# Reviewing a minibinder against a Paraburkholderia Ref family nuclease

A helical leucine, flanked by a glutamate and a tyrosine, is the landmark of this site on the Ref family recombination enhancement nuclease from Paraburkholderia. Nothing here comes from measurement: every structure and outcome is a computed prediction.

Target sequence: MSKPMTAAEKRYVDSCVRAGCVLCRYLRLGETPCLWHHQRTGQGKMRAKHTHGCGLCDLHHQFSGVGVHDMGRPQFFELYGISEVGLINLTRREFAHLLPAGDRDPIELPDWIGDEDTLEAAS

Starting minibinder, 77 residues: MSRTIRVLYRLVREEPEMKRYPDQRPNLAYILLLELRDPEVRRLLRRGDEEGAFREVRRRAKPEMEEYVEAYDRANQ

The predicted pose of the binder on its target:
Amino acid sequence: MSKPMTAAEKRYVDSCVRAGCVLCRYLRLGETPCLWHHQRTGQGKMRAKHTHGCGLCDLHHQFSGVGVHDMGRPQFFELYGISEVGLINLTRREFAHLLPAGDRDPIELPDWIGDEDTLEAAS
Amino acid sequence: MSRTIRVLYRLVREEPEMKRYPDQRPNLAYILLLELRDPEVRRLLRRGDEEGAFREVRRRAKPEMEEYVEAYDRANQ
């Protein structure tokens, strides 16, 4: 289905997953076991790379009513104050030292979200 | 920072069940998040009444959080 990860991509993804759910950290809930969630938003505007993702626990992933797959994108942003892409960029900032060369730029936020609103909420 | 997140941060910091059950914080936060979606709470937040929203979420979530931790304690005897 998807192409294999390079060694650098795998190191990034594995390190992010070991750190736990990024949304739980953002919400100050502590370290929660997670799996890698691959970005679904804006695939036509962004490169489909293995590093375009973040660690999400089961509750924040799907089938809970409050996960990234359970809500429309504006509703998710309204609830959490951060978008899927915002979480991915937060992850990329936290683990920037592990991103492959040439893959360190932040992913562009959707037009309906202001950069400042998302990034300031995360800091 | 959004009003919703400010209220949630306060709830996570101050709720006794969150302190007593750190390994269950995601499940307890789920209960809080469901109440943060309640239309009455959303209306309070849209008006800027964060204190009212905090109290309403607390009031609505308290019996659910208590029941959750009681069941958790029974299961882990």
């Amino acid at each position: 289905m998807s192409k294999p990860m390079t060694a650098a991509e795998k190191r990034y993804v594995d390190s992010c997953v070991r750190a736990g759910c990024v949304l739980c950290r953002y919400l100050r809930l502590g370290e929660t076991p997670c799996l890698w969630h691959h970005q679904r938003t804006g695939q036509g505007k962004m490169r489909a790379k293995h590093t375009h993702g973040c660690g999400l626990c089961d509750l924040h992933h799907q089938f809970s009513g409050v996960g990234v797959h359970d809500m429309g994108r504006p509703q998710f942003f309204e609830l959490y104050g951060i978008s899927e892409v915002g979480l991915i960029n937060l992850t990329r900032r936290e683990f920037a030292h592990l991103l492959p060369a040439g893959d360190r730029d932040p992913i562009e936020l959707p037009d309906w979200i202001g950069d400042e609103d998302t990034l300031e909420a995360a800091s | 920072m959004s009003r919703t997140i400010r209220v949630l941060y306060r709830l996570v910091r101050e709720e006794p069940e969150m302190k007593r059950y750190p390994d269950q914080r995601p499940n307890l936060a789920y209960i809080l998040l469901l109440e943060l979606r309640d239309p009455e709470v959303r209306r309070l937040l849209r008006r800027g009444d964060e204190e009212g929203a905090f109290r309403e979420v607390r009031r609505r979530a308290k019996p659910e959080m208590e029941e959750y931790v009681e069941a958790y304690d029974r299961a882990n005897q």

That leucine, target Leu79, meets Thr4 from the binder's first helix and Leu33 and Arg37 from its third. Binder Tyr9 and Tyr30 hydrogen-bond to the target backbone, while Arg42, on the fourth helix, forms a salt bridge with target Glu78. Each step makes replacements in the running best binder and is compared with it.

## The amino terminus and the hydrophobic center

Step 1 puts asparagine in place of Ser2, and the variant is predicted to keep about the affinity of the starting design. This loop position goes from grazing target Gly81 to resting against it, and binder Arg37 reaches target Met71. The added contacts bring no clear benefit, so serine stays.

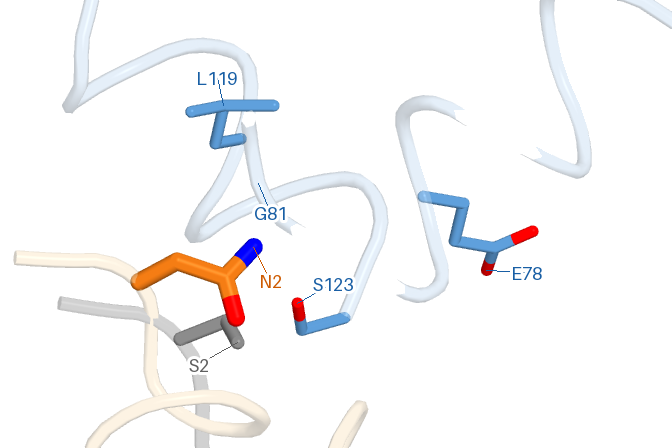
Asparagine (orange) in place of Ser2 (gray), with target residues, including Glu78 and Gly81, in blue. Only one of the repeated predictions is pictured each time, with dashes for its possible hydrogen bonds; some don't hold up in repeat predictions, and the text doesn't count them.

In step 2, with lysine in place of Leu33, predicted affinity falls. The leucine lies against target Leu79 and Tyr80, whereas the lysine variant cannot be placed reliably. The likely cost is burying a charge among hydrophobic side chains.

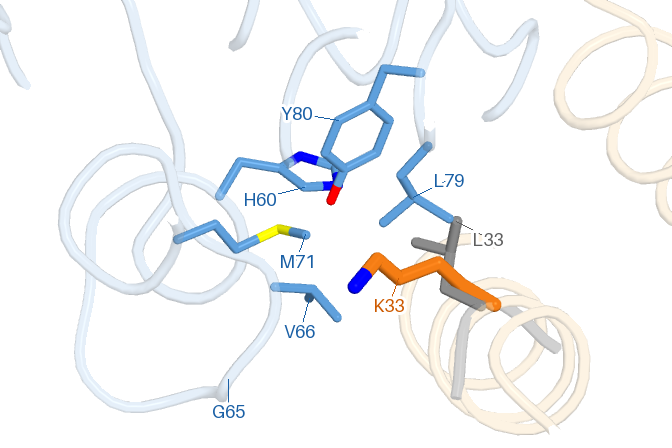
Lysine in place of Leu33, laid onto the earlier pose near target Val66, Leu79 and Tyr80.

Step 3 combines arginine in place of Leu8 with serine in place of Ala29, and the variant is expected to bind less strongly. The original residues touch target Leu27 and Leu29, respectively; the new arrangement is uncertain. Both replacements bring polarity to a leucine surface, and either could be responsible.

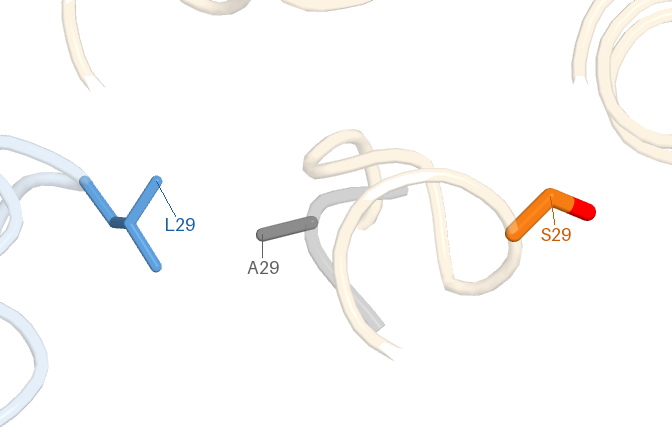
Serine in place of Ala29, overlaid on the earlier pose beside target Leu29.

The bottom line on step 4, valine in place of Tyr9 and isoleucine in place of Leu34, is poorer predicted binding. Tyr9 hydrogen-bonds to the backbone of target Tyr26 and lies along target Leu27 and Arg28, while Leu34 only brushes target Val66. No dependable complex emerges. Losing the tyrosine is a plausible cause, but the replacements are not separated, and neither is kept.

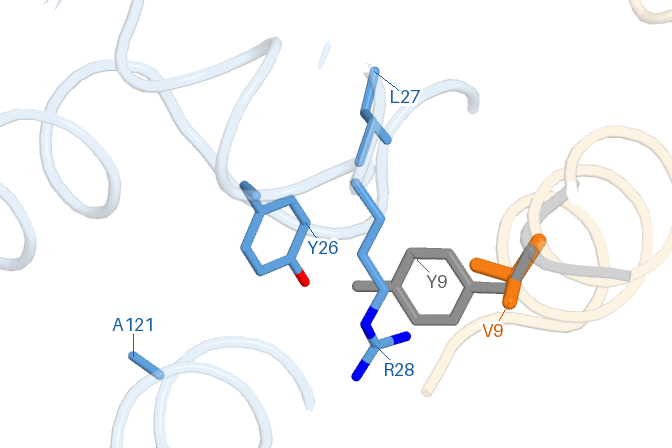
Valine in place of Tyr9, with target Tyr26, Leu27 and Arg28.

## The third helix beside target Leu59 and Val66

Step 5 puts histidine in place of Tyr30, and the variant is predicted to gain affinity. Histidine preserves the packing with target Leu59 and Ser64 and the hydrogen bond to the Ser64 backbone, but gives up target Val66. Elsewhere, binder Arg37 meets target Met71 and binder Arg46 forms a salt bridge with target Glu78. The smaller polar ring may let the binder settle more comfortably, and His30 carries forward.

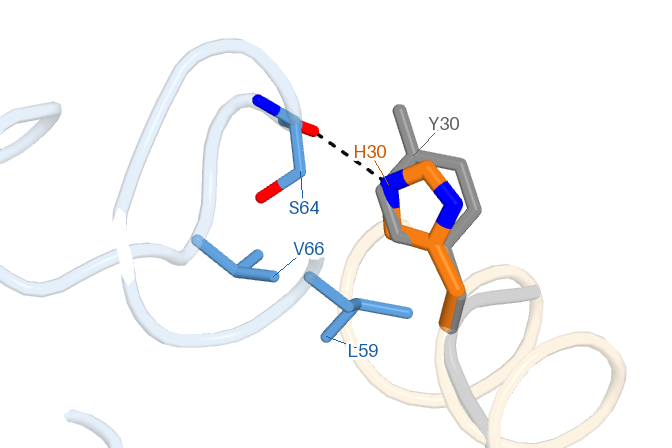
Histidine in place of Tyr30, with target Leu59, Ser64 and Val66.

With phenylalanine in place of Leu33, in step 6, computed affinity falls sharply. Leucine now sits among target Val66, Leu79 and Tyr80, and the variant has no well-defined position. Since phenylalanine is also hydrophobic, size and shape appear to matter here.

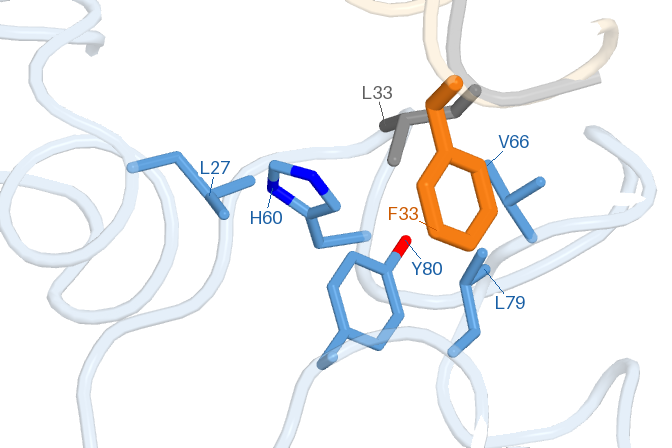
Phenylalanine in place of Leu33, laid onto the earlier pose among target His60, Val66, Leu79 and Tyr80.

Step 7, tyrosine in place of Asn27, is expected to bind about as strongly as the running best. A glancing contact with target Leu59 becomes fuller packing, which apparently adds little. Asparagine stays.

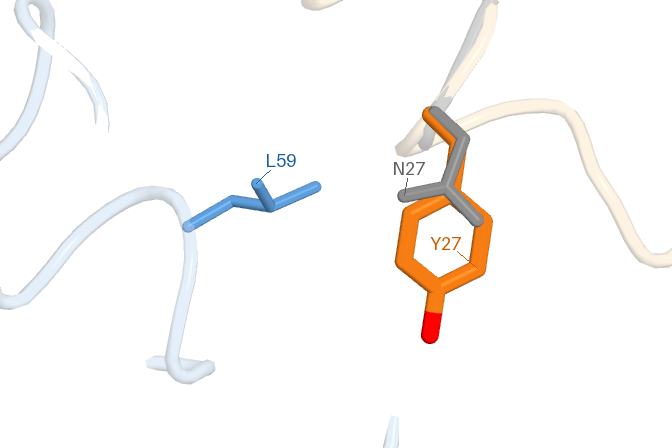
Tyrosine in place of Asn27, beside target Leu59.

## Around target Leu79

For step 8, serine in place of Thr4, the verdict is improved predicted binding. Both residues lie against target Leu79, and serine keeps the hydroxyl while shedding a methyl group. The contacts do not explain the gain. Ser4 joins the running best.

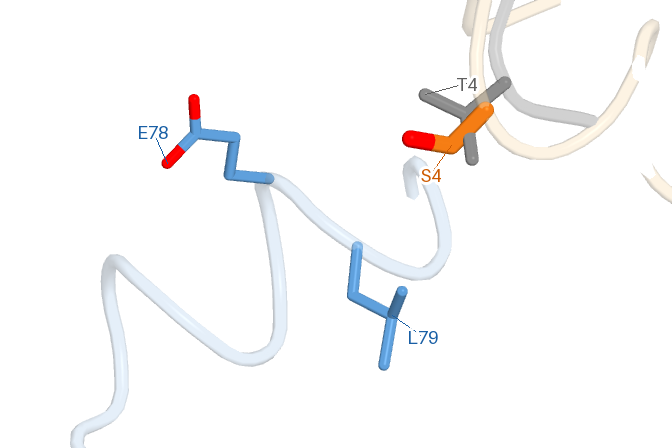
Serine in place of Thr4, with target Glu78 and Leu79.

Step 9 puts proline in place of Leu36, and the variant is predicted to lose a great deal of affinity. The leucine leans on target Leu79; with proline, no reliable binding mode appears. Proline lacks the backbone amide hydrogen that a helix uses, so it may distort the third helix as well as remove a contact.

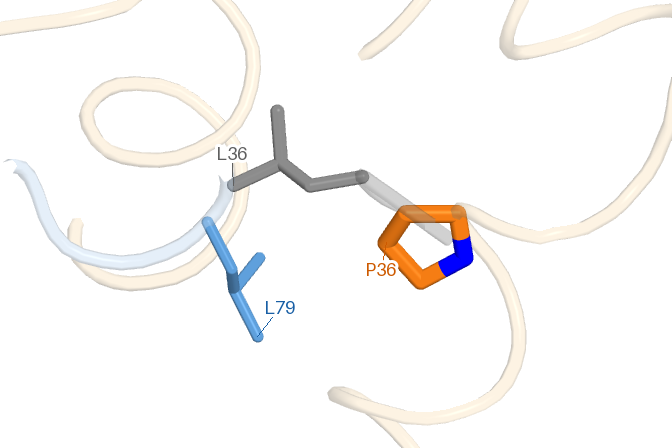
Proline in place of Leu36, beside target Leu79.

In step 10, with arginine in place of Ser2, modelled affinity drops steeply. Serine only skims target Leu79, Tyr80 and Gly81, and the variant's placement is unresolved. Such light contacts do not explain the loss, though a long, charged side chain may be harder to accommodate than serine or asparagine.

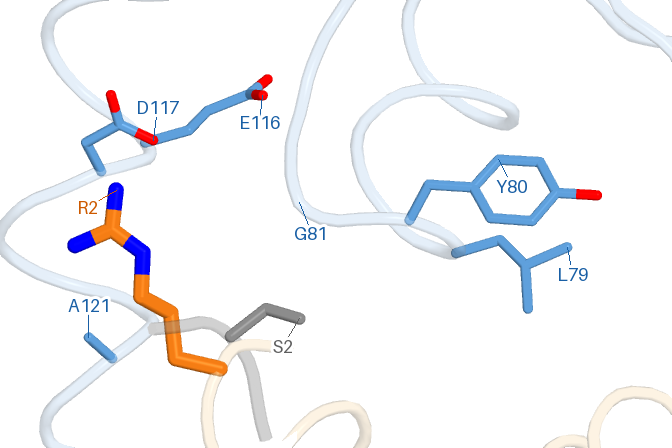
Arginine in place of Ser2, with target Leu79, Tyr80, Gly81, Glu116 and Asp117.

Step 11, tyrosine in place of Leu33, is expected to bind far less strongly. Leucine's fit against target Val66, Leu79 and Tyr80 gives way to an uncertain complex. Together with phenylalanine, this suggests a pocket too tight for an aromatic ring.

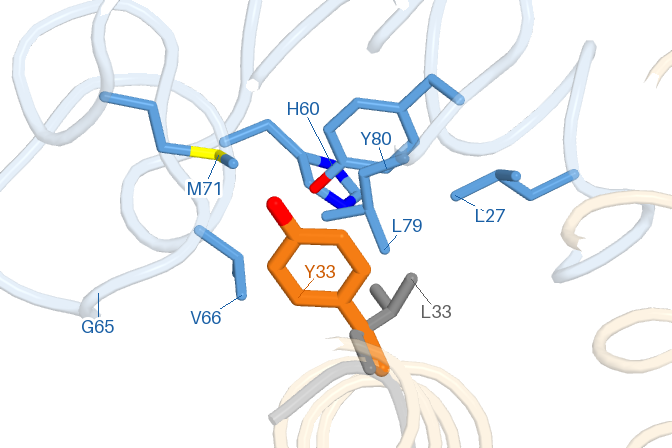
Tyrosine in place of Leu33, overlaid on the earlier pose near target Val66, Met71, Leu79 and Tyr80.

## The polar contacts at target Ser64 and Glu78

The bottom line on step 12, tryptophan in place of His30, is much poorer predicted binding. Histidine touches target Leu59 and hydrogen-bonds to the backbone of target Ser64, whereas this variant finds no convincing fit. Tryptophan can also donate a hydrogen bond, so its bulk or geometry is the likelier problem.

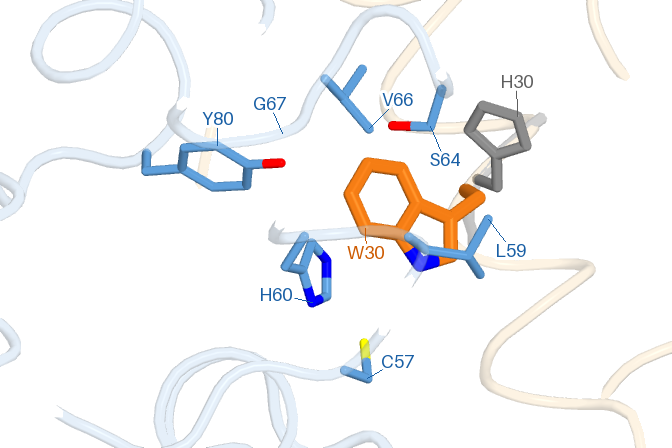
Tryptophan in place of His30, laid onto the earlier pose near target Leu59, His60, Ser64 and Val66.

Step 13 puts glutamine in place of Arg42, and the variant is predicted to gain affinity. Glutamine still rests against target Glu78, but without the salt bridge. A second positive charge may be unnecessary with binder Arg46 nearby, although the contacts alone do not account for an improvement. Gln42 carries forward.

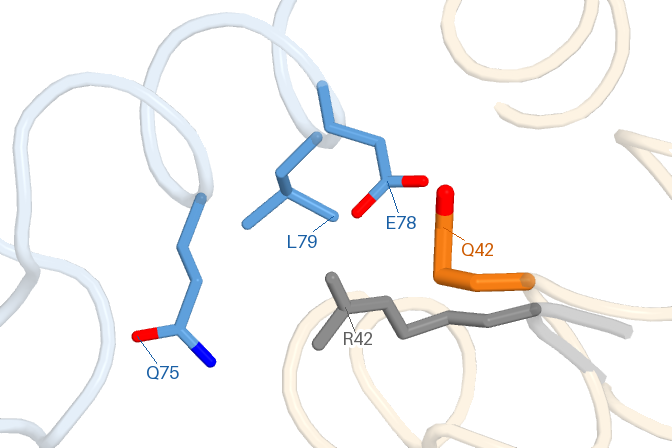
Glutamine in place of Arg42, with target Gln75, Glu78 and Leu79.

With phenylalanine in place of His30, in step 14, computed affinity falls a long way. The new ring touches target Leu59, Ser64 and Val66 but has no donor for the backbone hydrogen bond. Binder Arg25 also loses target Leu29, and binder Pro26 loses target Cys24. The hydrogen bond may therefore help seat this end of the helix.

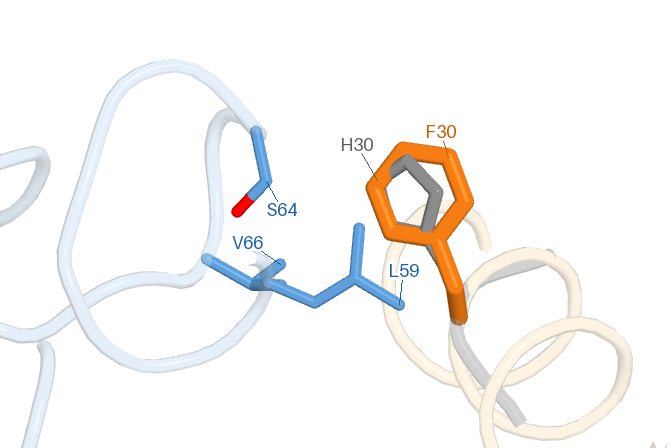
Phenylalanine in place of His30, with target Leu59, Ser64 and Val66.

Step 15 pairs methionine in place of Leu8 with arginine in place of His30, and the variant is expected to bind more strongly. Methionine touches target Leu27 more lightly than leucine does. Arginine keeps histidine's contacts with target Leu59 and Ser64, including the hydrogen bond, and binder Leu34 now packs against target Gly65 and Val66. This step cannot divide the credit, and both replacements enter the running best.

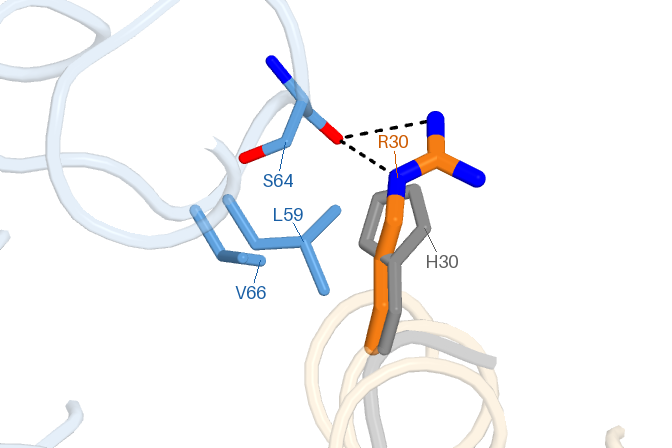
Arginine in place of His30, with target Leu59, Ser64 and Val66.

## Across the face, from target Tyr26 to Glu78

For step 16, histidine in place of Tyr9, the result is far poorer predicted binding. Tyrosine spans target Leu27 and Arg28 and bonds to the backbone of target Tyr26; the variant cannot be positioned with confidence. Histidine may be too short to do both jobs, as valine would be.

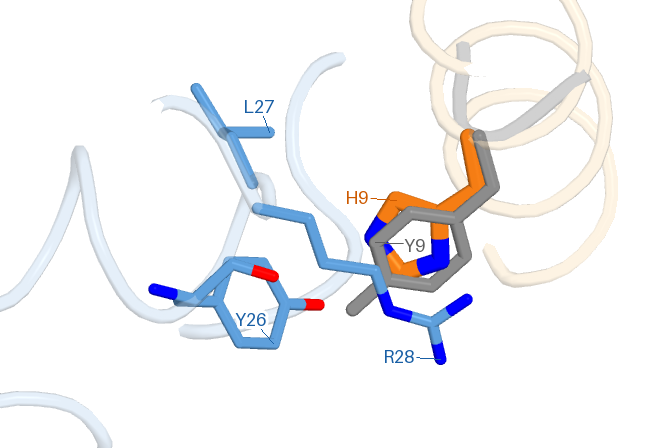
Histidine in place of Tyr9, overlaid on the earlier pose with target Tyr26, Leu27 and Arg28.

Step 17 puts histidine in place of Arg30, and the variant is predicted to keep roughly the affinity of the running best. Contacts with target Leu59 and Ser64 persist, hydrogen bond included. The two residues seem interchangeable alongside binder Met8, which argues against crediting arginine alone for step 15. Arg30 stays.

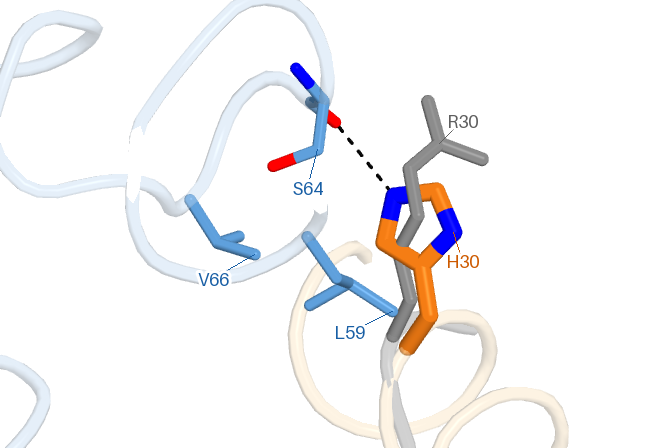
Histidine in place of Arg30, with target Leu59, Ser64 and Val66.

In step 18, with arginine in place of Gln42, modelled affinity falls sharply. Glutamine lies against target Glu78, and the reverted design has no trustworthy placement. The direction agrees with step 13, but the size is unexplained, since earlier designs accommodate this arginine.

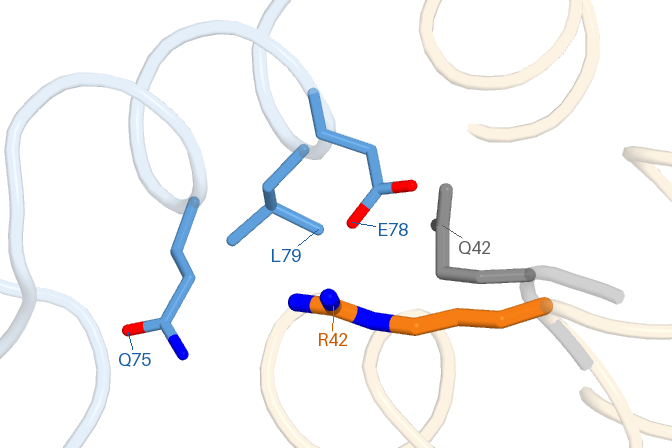
Arginine in place of Gln42, laid onto the earlier pose near target Gln75, Glu78 and Leu79.

Step 19, glycine in place of Ala29, is expected to bind about as strongly as the running best. Removing the methyl loosens contact with target Leu29, while binder Met18 reaches that leucine and binder Val12 meets target Arg28. These shifts may offset each other, and alanine is retained.

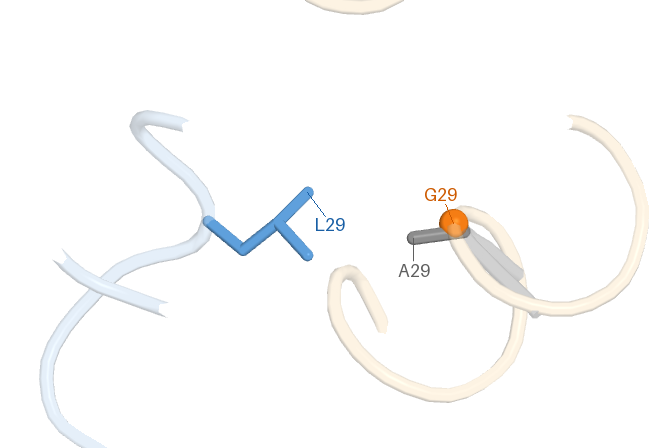
Glycine in place of Ala29, beside target Leu29.

## The whole interface

The overall best is the design from step 15, which carries Ser4, Met8, Arg30 and Gln42. It is predicted to bind far better than the starting design, with a confidently modelled interface.

Final sequence: MSRSIRVMYRLVREEPEMKRYPDQRPNLARILLLELRDPEVQRLLRRGDEEGAFREVRRRAKPEMEEYVEAYDRANQ

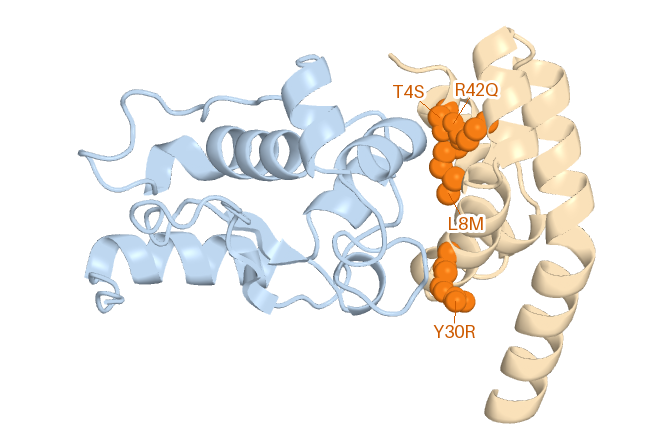
The final complex, with the target pale blue, the binder pale orange and side chains that differ from the start as orange spheres.

The predictions favor a binder built around Leu33, a moderately sized aliphatic side chain against target Val66, Leu79 and Tyr80, and Tyr9, which combines packing with a hydrogen bond to the backbone of target Tyr26. At binder position 30 they prefer histidine or arginine, polar donors that reach the backbone of target Ser64.

Around these, they favor a small serine at position 4, which in the final model hydrogen-bonds to the backbone of target Glu78 and Leu79, and a neutral glutamine at 42, leaving the salt bridge with target Glu78 to binder Arg46. Methionine suits position 8, though its own contribution is uncertain.

They disfavor lysine or aromatic rings at binder position 33, phenylalanine or tryptophan at 30, shorter side chains at 9, proline at 36, and arginine at 2 or 42. Extra peripheral packing, as at positions 2 and 27, brings no clear predicted gain.